Researcher: The target is a DUF1905 domain-containing protein from Saccharomonospora.

Target sequence: MITEFDARLWVWDPERRDSWMFATLPEDLAEDIRALAGPRRGFGSSRVRVGIGATRWSTSVFPDRTRGYLLPVKRAVRRAEGLRPGDVATVSLELLEL

Starting antibody Fv, numbered sequentially along each chain: VH: QVQLQQSGADLVRPGASVKLSCTASGFTITDDEIHWVKQRPEQGLEWIGRIDPKDGEPKYAPKFQDKATLTADTSSNTAYLQLSSLTSEDTAVYYCGRLLDEDSWGQGTTLTVSS VL: DIVMTQSQKLMSTSVGDRVSITCKASQIVIQFVAWYQQKPGQSPKPLIYLASNRFTGVPDRFTGSGSGTDFTLTINNVQSDDLADYFCLQDYSPLLTFGAGTKLELK

The two are predicted to dock like this:
């Protein structure tokens, strides 16, 4: 399954420039991922292939009870694409494991 | 190639101060935060703190609040760890590094505090 | 401070074995756990970020798992080159903390 969505980028600890940046997945996509992941012990991560701009990489998305389903954006991707907190990015996402 | 080059081993007396250096090449230190880690002989890793060289603002673990001072000099691309009022408990290897999704650690500086 | 507990200080194994190294946080840290490898006389080397993501160049026999408070680094098919100290790190808090470490050695 490959999908595309817009997401506002945010950082975990705004007092740190090396803090993790995230995109929160749309709720309908999060529900689809949970359904396809099958039985898990507690909340678990799912492997994905991600694209923003010209950059493609593999990572994992994971649930957070307060903030929803989170996609981490590595600092190398942030630098290559010039991403800042508050920016809206168009994200392509493909599940790698079902 | 990205490197963090640390100052050489030092032998100092109790009660003195020392300033350890960490010079970056292959990147500009204002592009990232620099972390410092202590490792006593055959012991684990202790996070001392971090500095953002862009604004010179440090953050310390509570244990090191009164022991360590972190500074940076952007013109020399160098971060510094100053340790004060040295005791034998300060004998350790000190690492500087970029943490999390970066793979940049200095080679370590061995500090020996001895009478 | 968030305490990261690695309950095993020393683990003995044989080449080809599967080893699991555990790390427990004193409070929920979600996925904000990294794993580091340190060989004698060397600087620490990162293995895993955000509980389960391998750094570039890390062999796929290293896998990270867990969420919340309980985290595991699993090494499948242990090689002699994997004999090292292993540390977990949390970065959920602005005050980062390491576990005390687990030494992996051959029987």
């Amino acid at each position: 399954m490959i999908t595309e969505f817009d997401a506002r980028l945010w950082v975990w600890d705004p007092e740190r420039r090396d803090s993790w940046m995230f995109a929160t997945l749309p709720e309908d996509l999060a529900e689809d991922i949970r359904a396809l992941a099958g039985p898990r012990r507690g909340f678990g991560s799912s492997r994905v292939r991600v694209g923003i701009g010209a950059t493609r990489w593999s990572t994992s998305v994971f649930p957070d009870r307060t903030r929803g389903y989170l996609l981490p954006v590595k600092r190398a991707v942030r630098r290559a694409e010039g991403l800042r907190p508050g920016d809206v990015a168009t994200v392509s996402l493909e599940l790698l494991e079902l | 190639q990205v490197q963090l080059q640390q100052s050489g081993a030092d032998l100092v007396r109790p009660g003195a101060s020392v300033k350890l250096s960490c010079t970056a090449s292959g990147f500009t230190i204002t592009d990232d935060e620099i972390h410092w880690v202590k490792q006593r002989p055959e012991q684990g890793l202790e996070w001392i703190g971090r500095i953002d060289p862009k604004d010179g603002e440090p953050k310390y673990a509570p244990k090191f609040q009164d022991k360590a001072t972190l500074t940076a000099d952007t013109s020399s691309n160098t971060a510094y760890l100053q340790l004060s009022s040295l005791t034998s408990e300060d004998t350790a290897v000190y690492y500087c590094g970029r943490l999390l999704d970066e793979d940049s650690w200095g080679q370590g500086t061995t500090l020996t505090v001895s009478s | 401070d968030i305490v990261m507990t690695q309950s095993q200080k020393l683990m003995s194994t044989s080449v080809g074995d599967r080893v699991s190294i555990t790390c427990k946080a004193s409070q929920i840290v979600i996925q904000f756990v990294a794993w580091y490898q340190q060989k004698p006389g060397q600087s620490p080397k990162p293995l895993i970020y955000l509980a389960s993501n391998r750094f570039t160049g890390v062999p796929d026999r290293f896998t990270g798992s867990g969420s919340g408070t309980d985290f595991t680094l699993t090494i499948n098919n242990v090689q002699s080159d994997d004999l090292a100290d292993y540390f977990c790190l949390q970065d959920y808090s602005p005050l980062l903390t390491f576990g005390a470490g687990t030494k992996l050695e051959l029987k």

Modeller: All structures and binding effects here are computed, not measured.

Researcher: The first trial combines heavy-chain p.Asp55Tyr + light-chain p.Asn53Asp. Asp55 has no lasting target contact, while Asn53 in CDR-L2 hydrogen-bonds to target Arg47, Thr59 and Ser60. Does the pair raise, lower or preserve predicted binding?

Modeller: It raises it, and both substitutions are carried forward. Tyr55 lies against target Arg17. Asp53 loses the Ser60 bonds, keeps Thr59 and forms a salt bridge with Arg47, although heavy-chain contacts with target Arg75 thin out. Either the charge pairing or the aromatic contact could account for the gain.

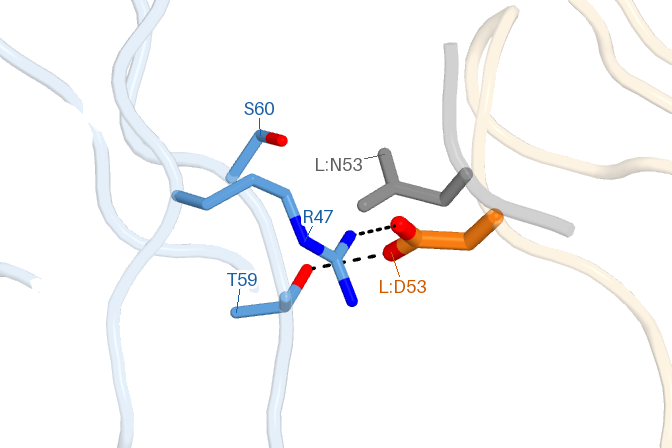
Light-chain p.Asn53Asp beside target Arg47, Thr59 and Ser60, with the old side chain gray, the new one orange and target residues blue. Dashes in these pictures mark polar contacts in a single prediction; some don't hold up in repeat predictions, and the text doesn't count them.

Researcher: Heavy-chain Arg50 in CDR-H2 rests against target Arg16 despite their like charges. Is modelled binding lower or higher after p.Arg50Lys?

Modeller: Lower, so Arg50 stays. Lysine gains a salt bridge with target Asp18, but remains near Arg16's charge without resting against it. Arginine's broad, flat tip may suit this loop better, though the contacts do not settle it.

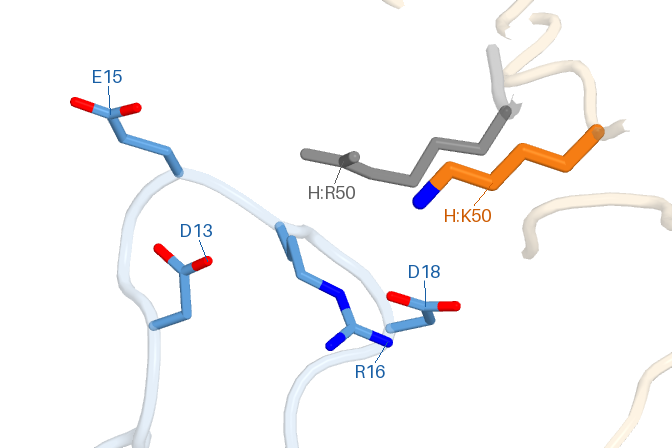
Heavy-chain p.Arg50Lys with target Arg16 and Asp18.

Researcher: Light-chain Leu50 in CDR-L2 sits against target Trp20 and Pro72. Which way does p.Leu50Pro shift predicted affinity?

Modeller: Sharply downward, and it is discarded. No reliable bound arrangement emerges, so there are no new contacts to read. Proline probably removes leucine's hydrophobic reach and may distort the loop.

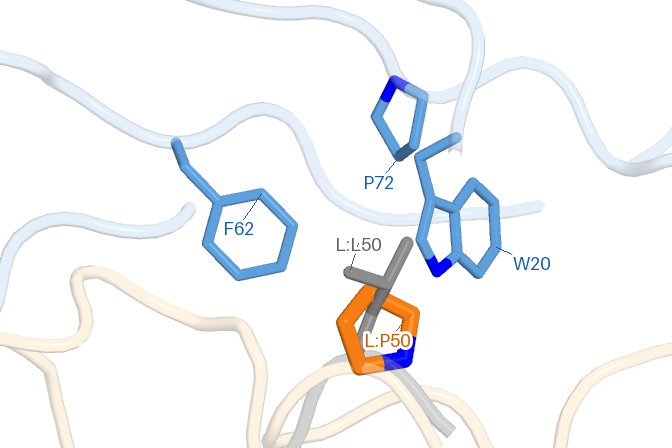
Light-chain p.Leu50Pro with target Trp20, Phe62 and Pro72.

Researcher: Next is heavy-chain p.Asp31Val + light-chain p.Phe32Leu, both in CDR1. Asp31 only grazes target Arg17 and Arg75, while Phe32 meets target Trp12, Trp20 and Phe22. Does this sacrifice modelled binding strength?

Modeller: No, it is about the same, and neither is kept. Leu32 retains both tryptophans but loses Phe22. Val31 makes a backbone hydrogen bond with Arg17, and light-chain Asp91 gains a salt bridge with target Arg16. Gains and losses may cancel.

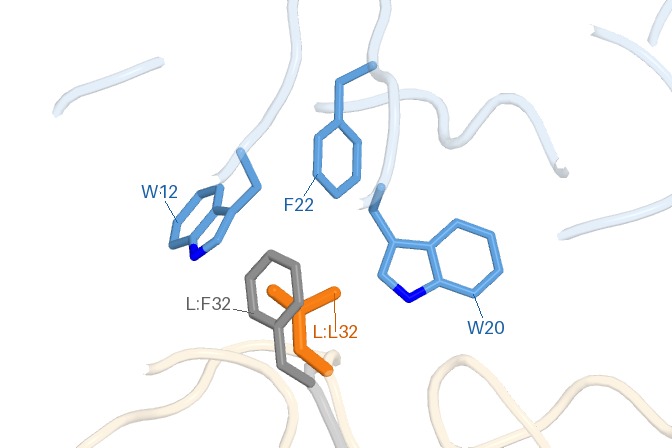
Light-chain p.Phe32Leu with target Trp12, Trp20 and Phe22.

Researcher: Light-chain Ile30 in CDR-L1 touches target Trp12 and Phe62. How does predicted affinity change with p.Ile30Met?

Modeller: It holds steady, so Ile30 remains. Methionine keeps both aromatic partners and reaches target Asp64. Either hydrophobic side chain seems adequate, and brushing a charged residue apparently adds little.

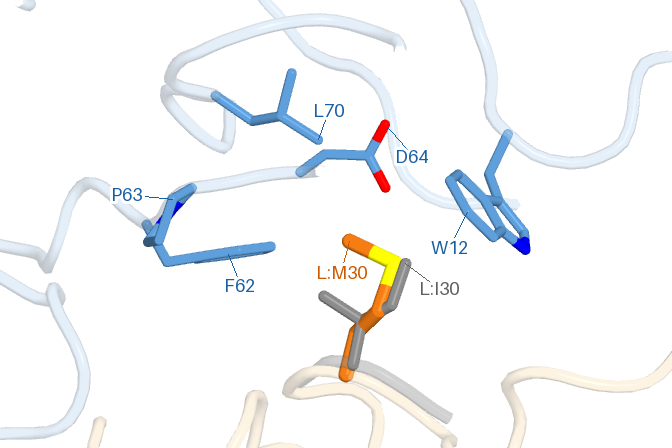
Light-chain p.Ile30Met with target Trp12, Phe62 and Asp64.

Researcher: Heavy-chain Asp32 in CDR-H1 forms a salt bridge with target Arg75 but lies near the negative target Asp18. Does p.Asp32Asn raise, lower or preserve computed binding?

Modeller: It preserves it, and is not adopted. Asparagine hydrogen-bonds to target Arg79 instead. Removing the charge gives up an attraction and a repulsion together, which plausibly balance.

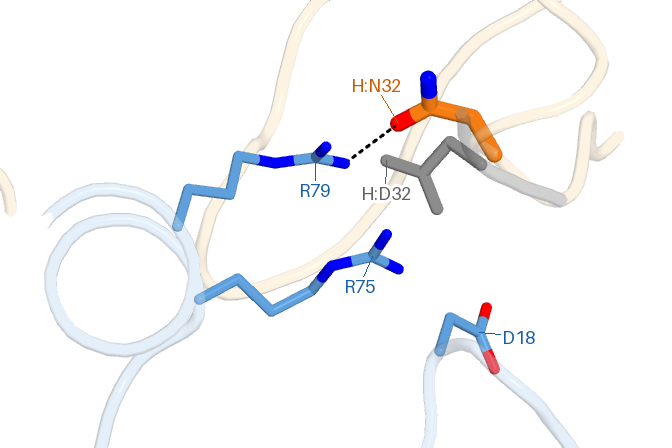
Heavy-chain p.Asp32Asn with target Asp18, Arg75 and Arg79.

Researcher: Light-chain Asp53 pairs with target Arg47 and hydrogen-bonds to target Thr59. Is predicted binding lower or higher after p.Asp53Tyr?

Modeller: Lower, so Asp53 stays. Tyrosine spreads over target Thr59, Ser60 and Pro72 and bonds to the Ser60 backbone, but the salt bridge is gone. Charge pairing appears to matter more here than added surface.

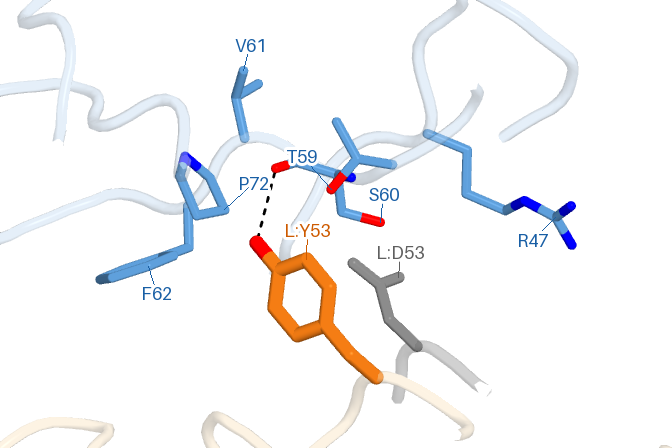
Light-chain p.Asp53Tyr with target Arg47, Thr59, Ser60 and Pro72.

Researcher: Light-chain Ser93 in CDR-L3 just skims target Arg16. In which direction does p.Ser93Pro move expected affinity?

Modeller: Neither, and serine is retained. Proline settles against target Trp12 and Asp13, and the heavy chain regains bonds to target Arg75. The contacts do not explain why this brings no gain.

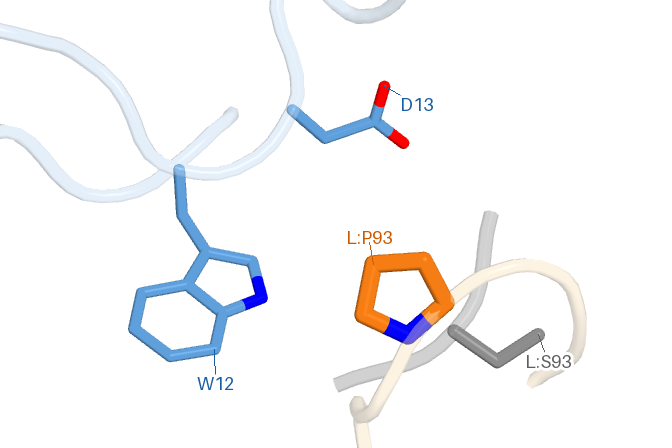
Light-chain p.Ser93Pro with target Trp12 and Asp13.

Researcher: Its neighbour, light-chain Tyr92, leans on target Trp12 and shares a backbone hydrogen bond with it. Does p.Tyr92His cost predicted binding strength?

Modeller: No, strength is preserved, though tyrosine stays. Histidine loses the hydrogen bond but still touches Trp12, while light-chain Asp91 gains a salt bridge with target Arg16. A smaller ring seems sufficient.

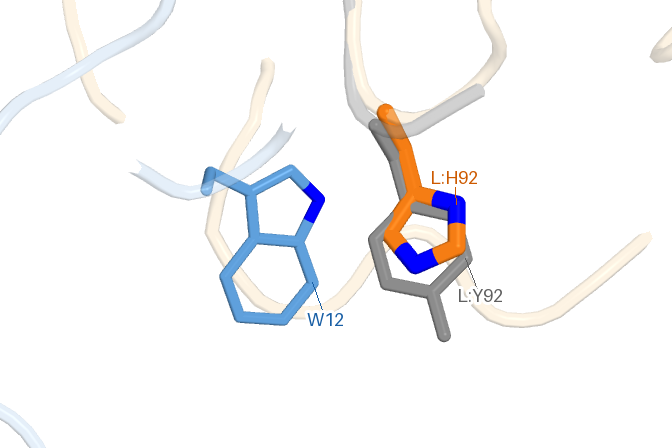
Light-chain p.Tyr92His with target Trp12.

Researcher: Heavy-chain Glu33 in CDR-H1 lies against target Arg16 and Asp18 and hydrogen-bonds to the backbone of target Arg17. What happens to predicted affinity with p.Glu33Val?

Modeller: It rises, and Val33 joins the best design so far. Valine keeps only the Asp18 contact. Glutamate held a negative charge beside that aspartate, so relieving the repulsion probably outweighs the lost hydrogen bond.

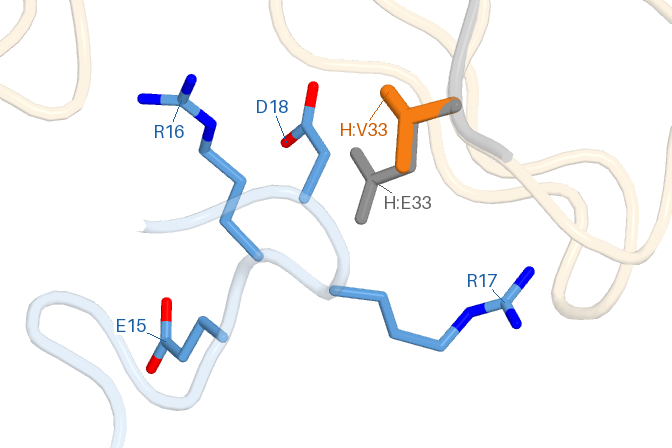
Heavy-chain p.Glu33Val with target Arg16, Arg17 and Asp18.

Researcher: Heavy-chain Glu57 in CDR-H2 makes no persistent contact with the target. Does p.Glu57Lys raise, lower or preserve modelled binding?

Modeller: It preserves it, and is left out. Lysine finds no partner either, so the position is probably too distant for a charge reversal to matter.

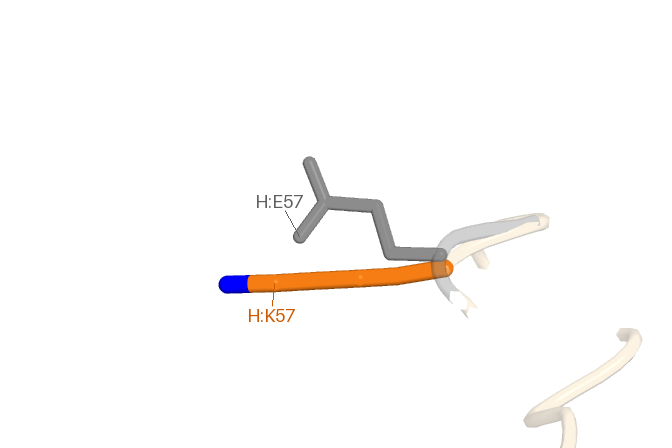
Heavy-chain p.Glu57Lys, with no target residue close enough to draw.

Researcher: Heavy-chain Leu99 in CDR-H3 also has no stable target contact at this point. Is computed binding lower or higher after p.Leu99Asn?

Modeller: Lower, so Leu99 stays. Asparagine touches target Asp18 and Arg75, but heavy-chain Asp32 loses its salt bridge with Arg75, and heavy-chain Asp101 leaves target Lys74. Leucine may help hold its neighbours in place.

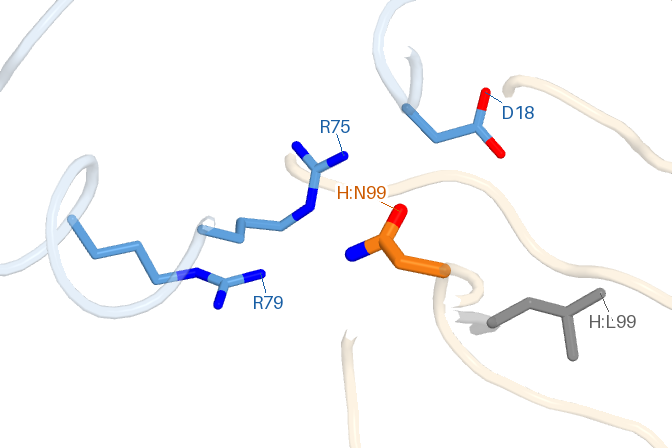
Heavy-chain p.Leu99Asn with target Asp18, Arg75 and Arg79.

Researcher: Heavy-chain His35 in CDR-H1 hydrogen-bonds to target Asp18. Which way does p.His35Leu shift predicted affinity?

Modeller: Upward, and Leu35 is carried forward. Leucine itself makes no lasting target contact, but heavy-chain Arg50 now meets Asp18, Val33 reaches target Arg17, and Asp31 makes a backbone hydrogen bond with target Arg75. The benefit looks indirect, perhaps from letting the target loop seat differently.

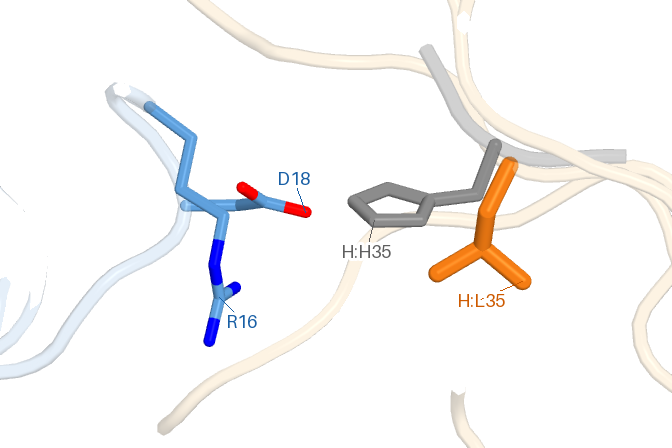
Heavy-chain p.His35Leu with target Arg16 and Asp18.

Researcher: Now take heavy-chain p.Asp31Ser + light-chain p.Tyr49Phe. Asp31 has that backbone bond with target Arg75, and framework Tyr49 touches target Trp20. Does the pair sacrifice modelled binding strength?

Modeller: Yes, and both are dropped. Ser31 keeps its bond and adds one to target Arg79, while Phe49 keeps Trp20 and reaches target Lys74. However, CDR-H3 loses contact with target Ser19 and Ala76. Losing either the charge or the tyrosine hydroxyl could be responsible.

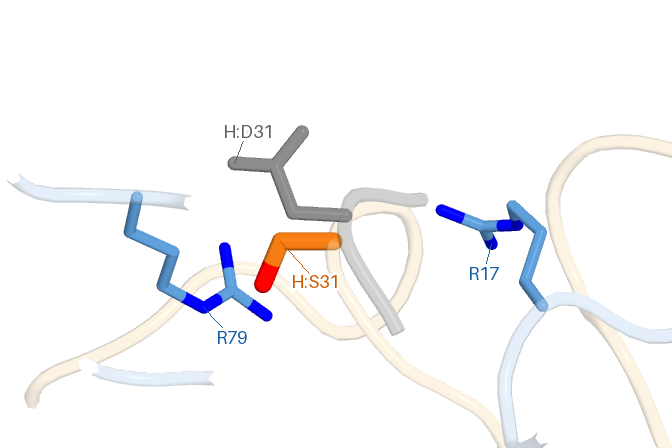
Heavy-chain p.Asp31Ser with target Arg17 and Arg79.

Researcher: Light-chain Gln31 in CDR-L1 rests on target Phe62. How does predicted affinity respond to p.Gln31Arg?

Modeller: It falls steeply, so Gln31 stays. Arginine still touches Phe62, but the heavy-chain contacts gained with Leu35 disappear. A longer, positive side chain may shift the whole antibody against this arginine-rich surface, though the local contact offers no explanation.

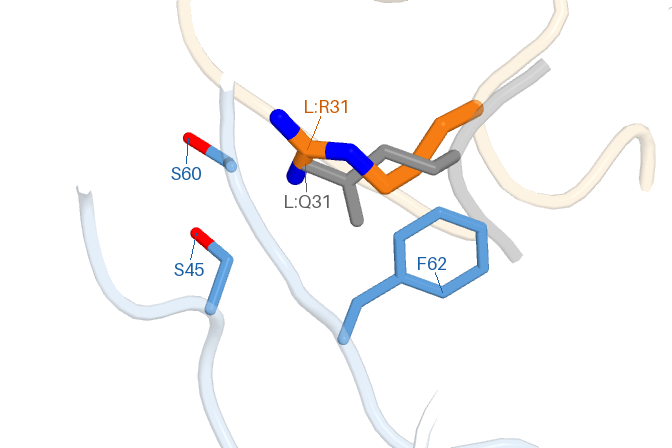
Light-chain p.Gln31Arg with target Ser45, Ser60 and Phe62.

Researcher: Which design is best overall?

Modeller: The one with heavy-chain p.Glu33Val + p.His35Leu + p.Asp55Tyr and light-chain p.Asn53Asp. Its predicted binding is far better than the starting design's, and its interface is modelled with confidence.

Final sequence: VH: QVQLQQSGADLVRPGASVKLSCTASGFTITDDVILWVKQRPEQGLEWIGRIDPKYGEPKYAPKFQDKATLTADTSSNTAYLQLSSLTSEDTAVYYCGRLLDEDSWGQGTTLTVSS VL: DIVMTQSQKLMSTSVGDRVSITCKASQIVIQFVAWYQQKPGQSPKPLIYLASDRFTGVPDRFTGSGSGTDFTLTINNVQSDDLADYFCLQDYSPLLTFGAGTKLELK

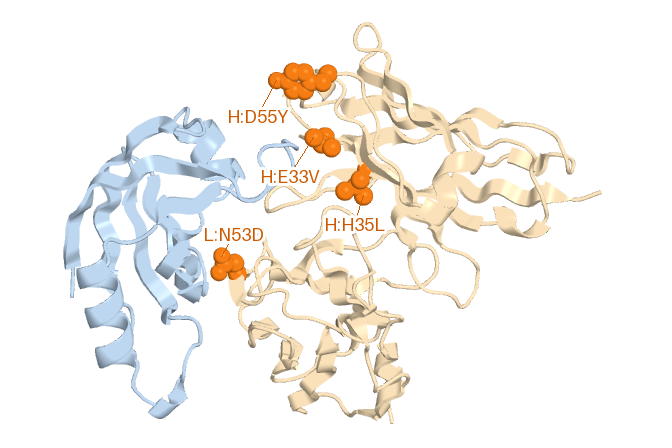
The final complex, with the target pale blue, the binder pale orange and side chains that differ from the start as orange spheres.

Researcher: What does this target want from a binder?

Modeller: The predictions favor hydrophobic cover for target Trp12, Trp20, Phe22, Phe62 and Pro72, supplied by light-chain Ile30, Phe32, Tyr49, Leu50 and Tyr92 and heavy-chain Leu100. Methionine at light-chain 30 and histidine at light-chain 92 are tolerated.

Around that patch, they favor acids facing target arginines: light-chain Asp53 at Arg47, heavy-chain Asp52 at Arg17, and heavy-chain Asp32, Asp101 and Glu102 at Arg75 and Arg79, although Asp32 can be neutral. Near target Asp18, they favor nonpolar residues at heavy-chain 33, 35 and 99, with Arg50 supplying the opposite charge.

They disfavor proline at light-chain 50 and arginine at light-chain 31 most strongly. They also weigh against tyrosine at light-chain 53 and, in the heavy chain, glutamate at 33, lysine at 50 and asparagine at 99. Extra contacts alone do not reliably improve predicted binding.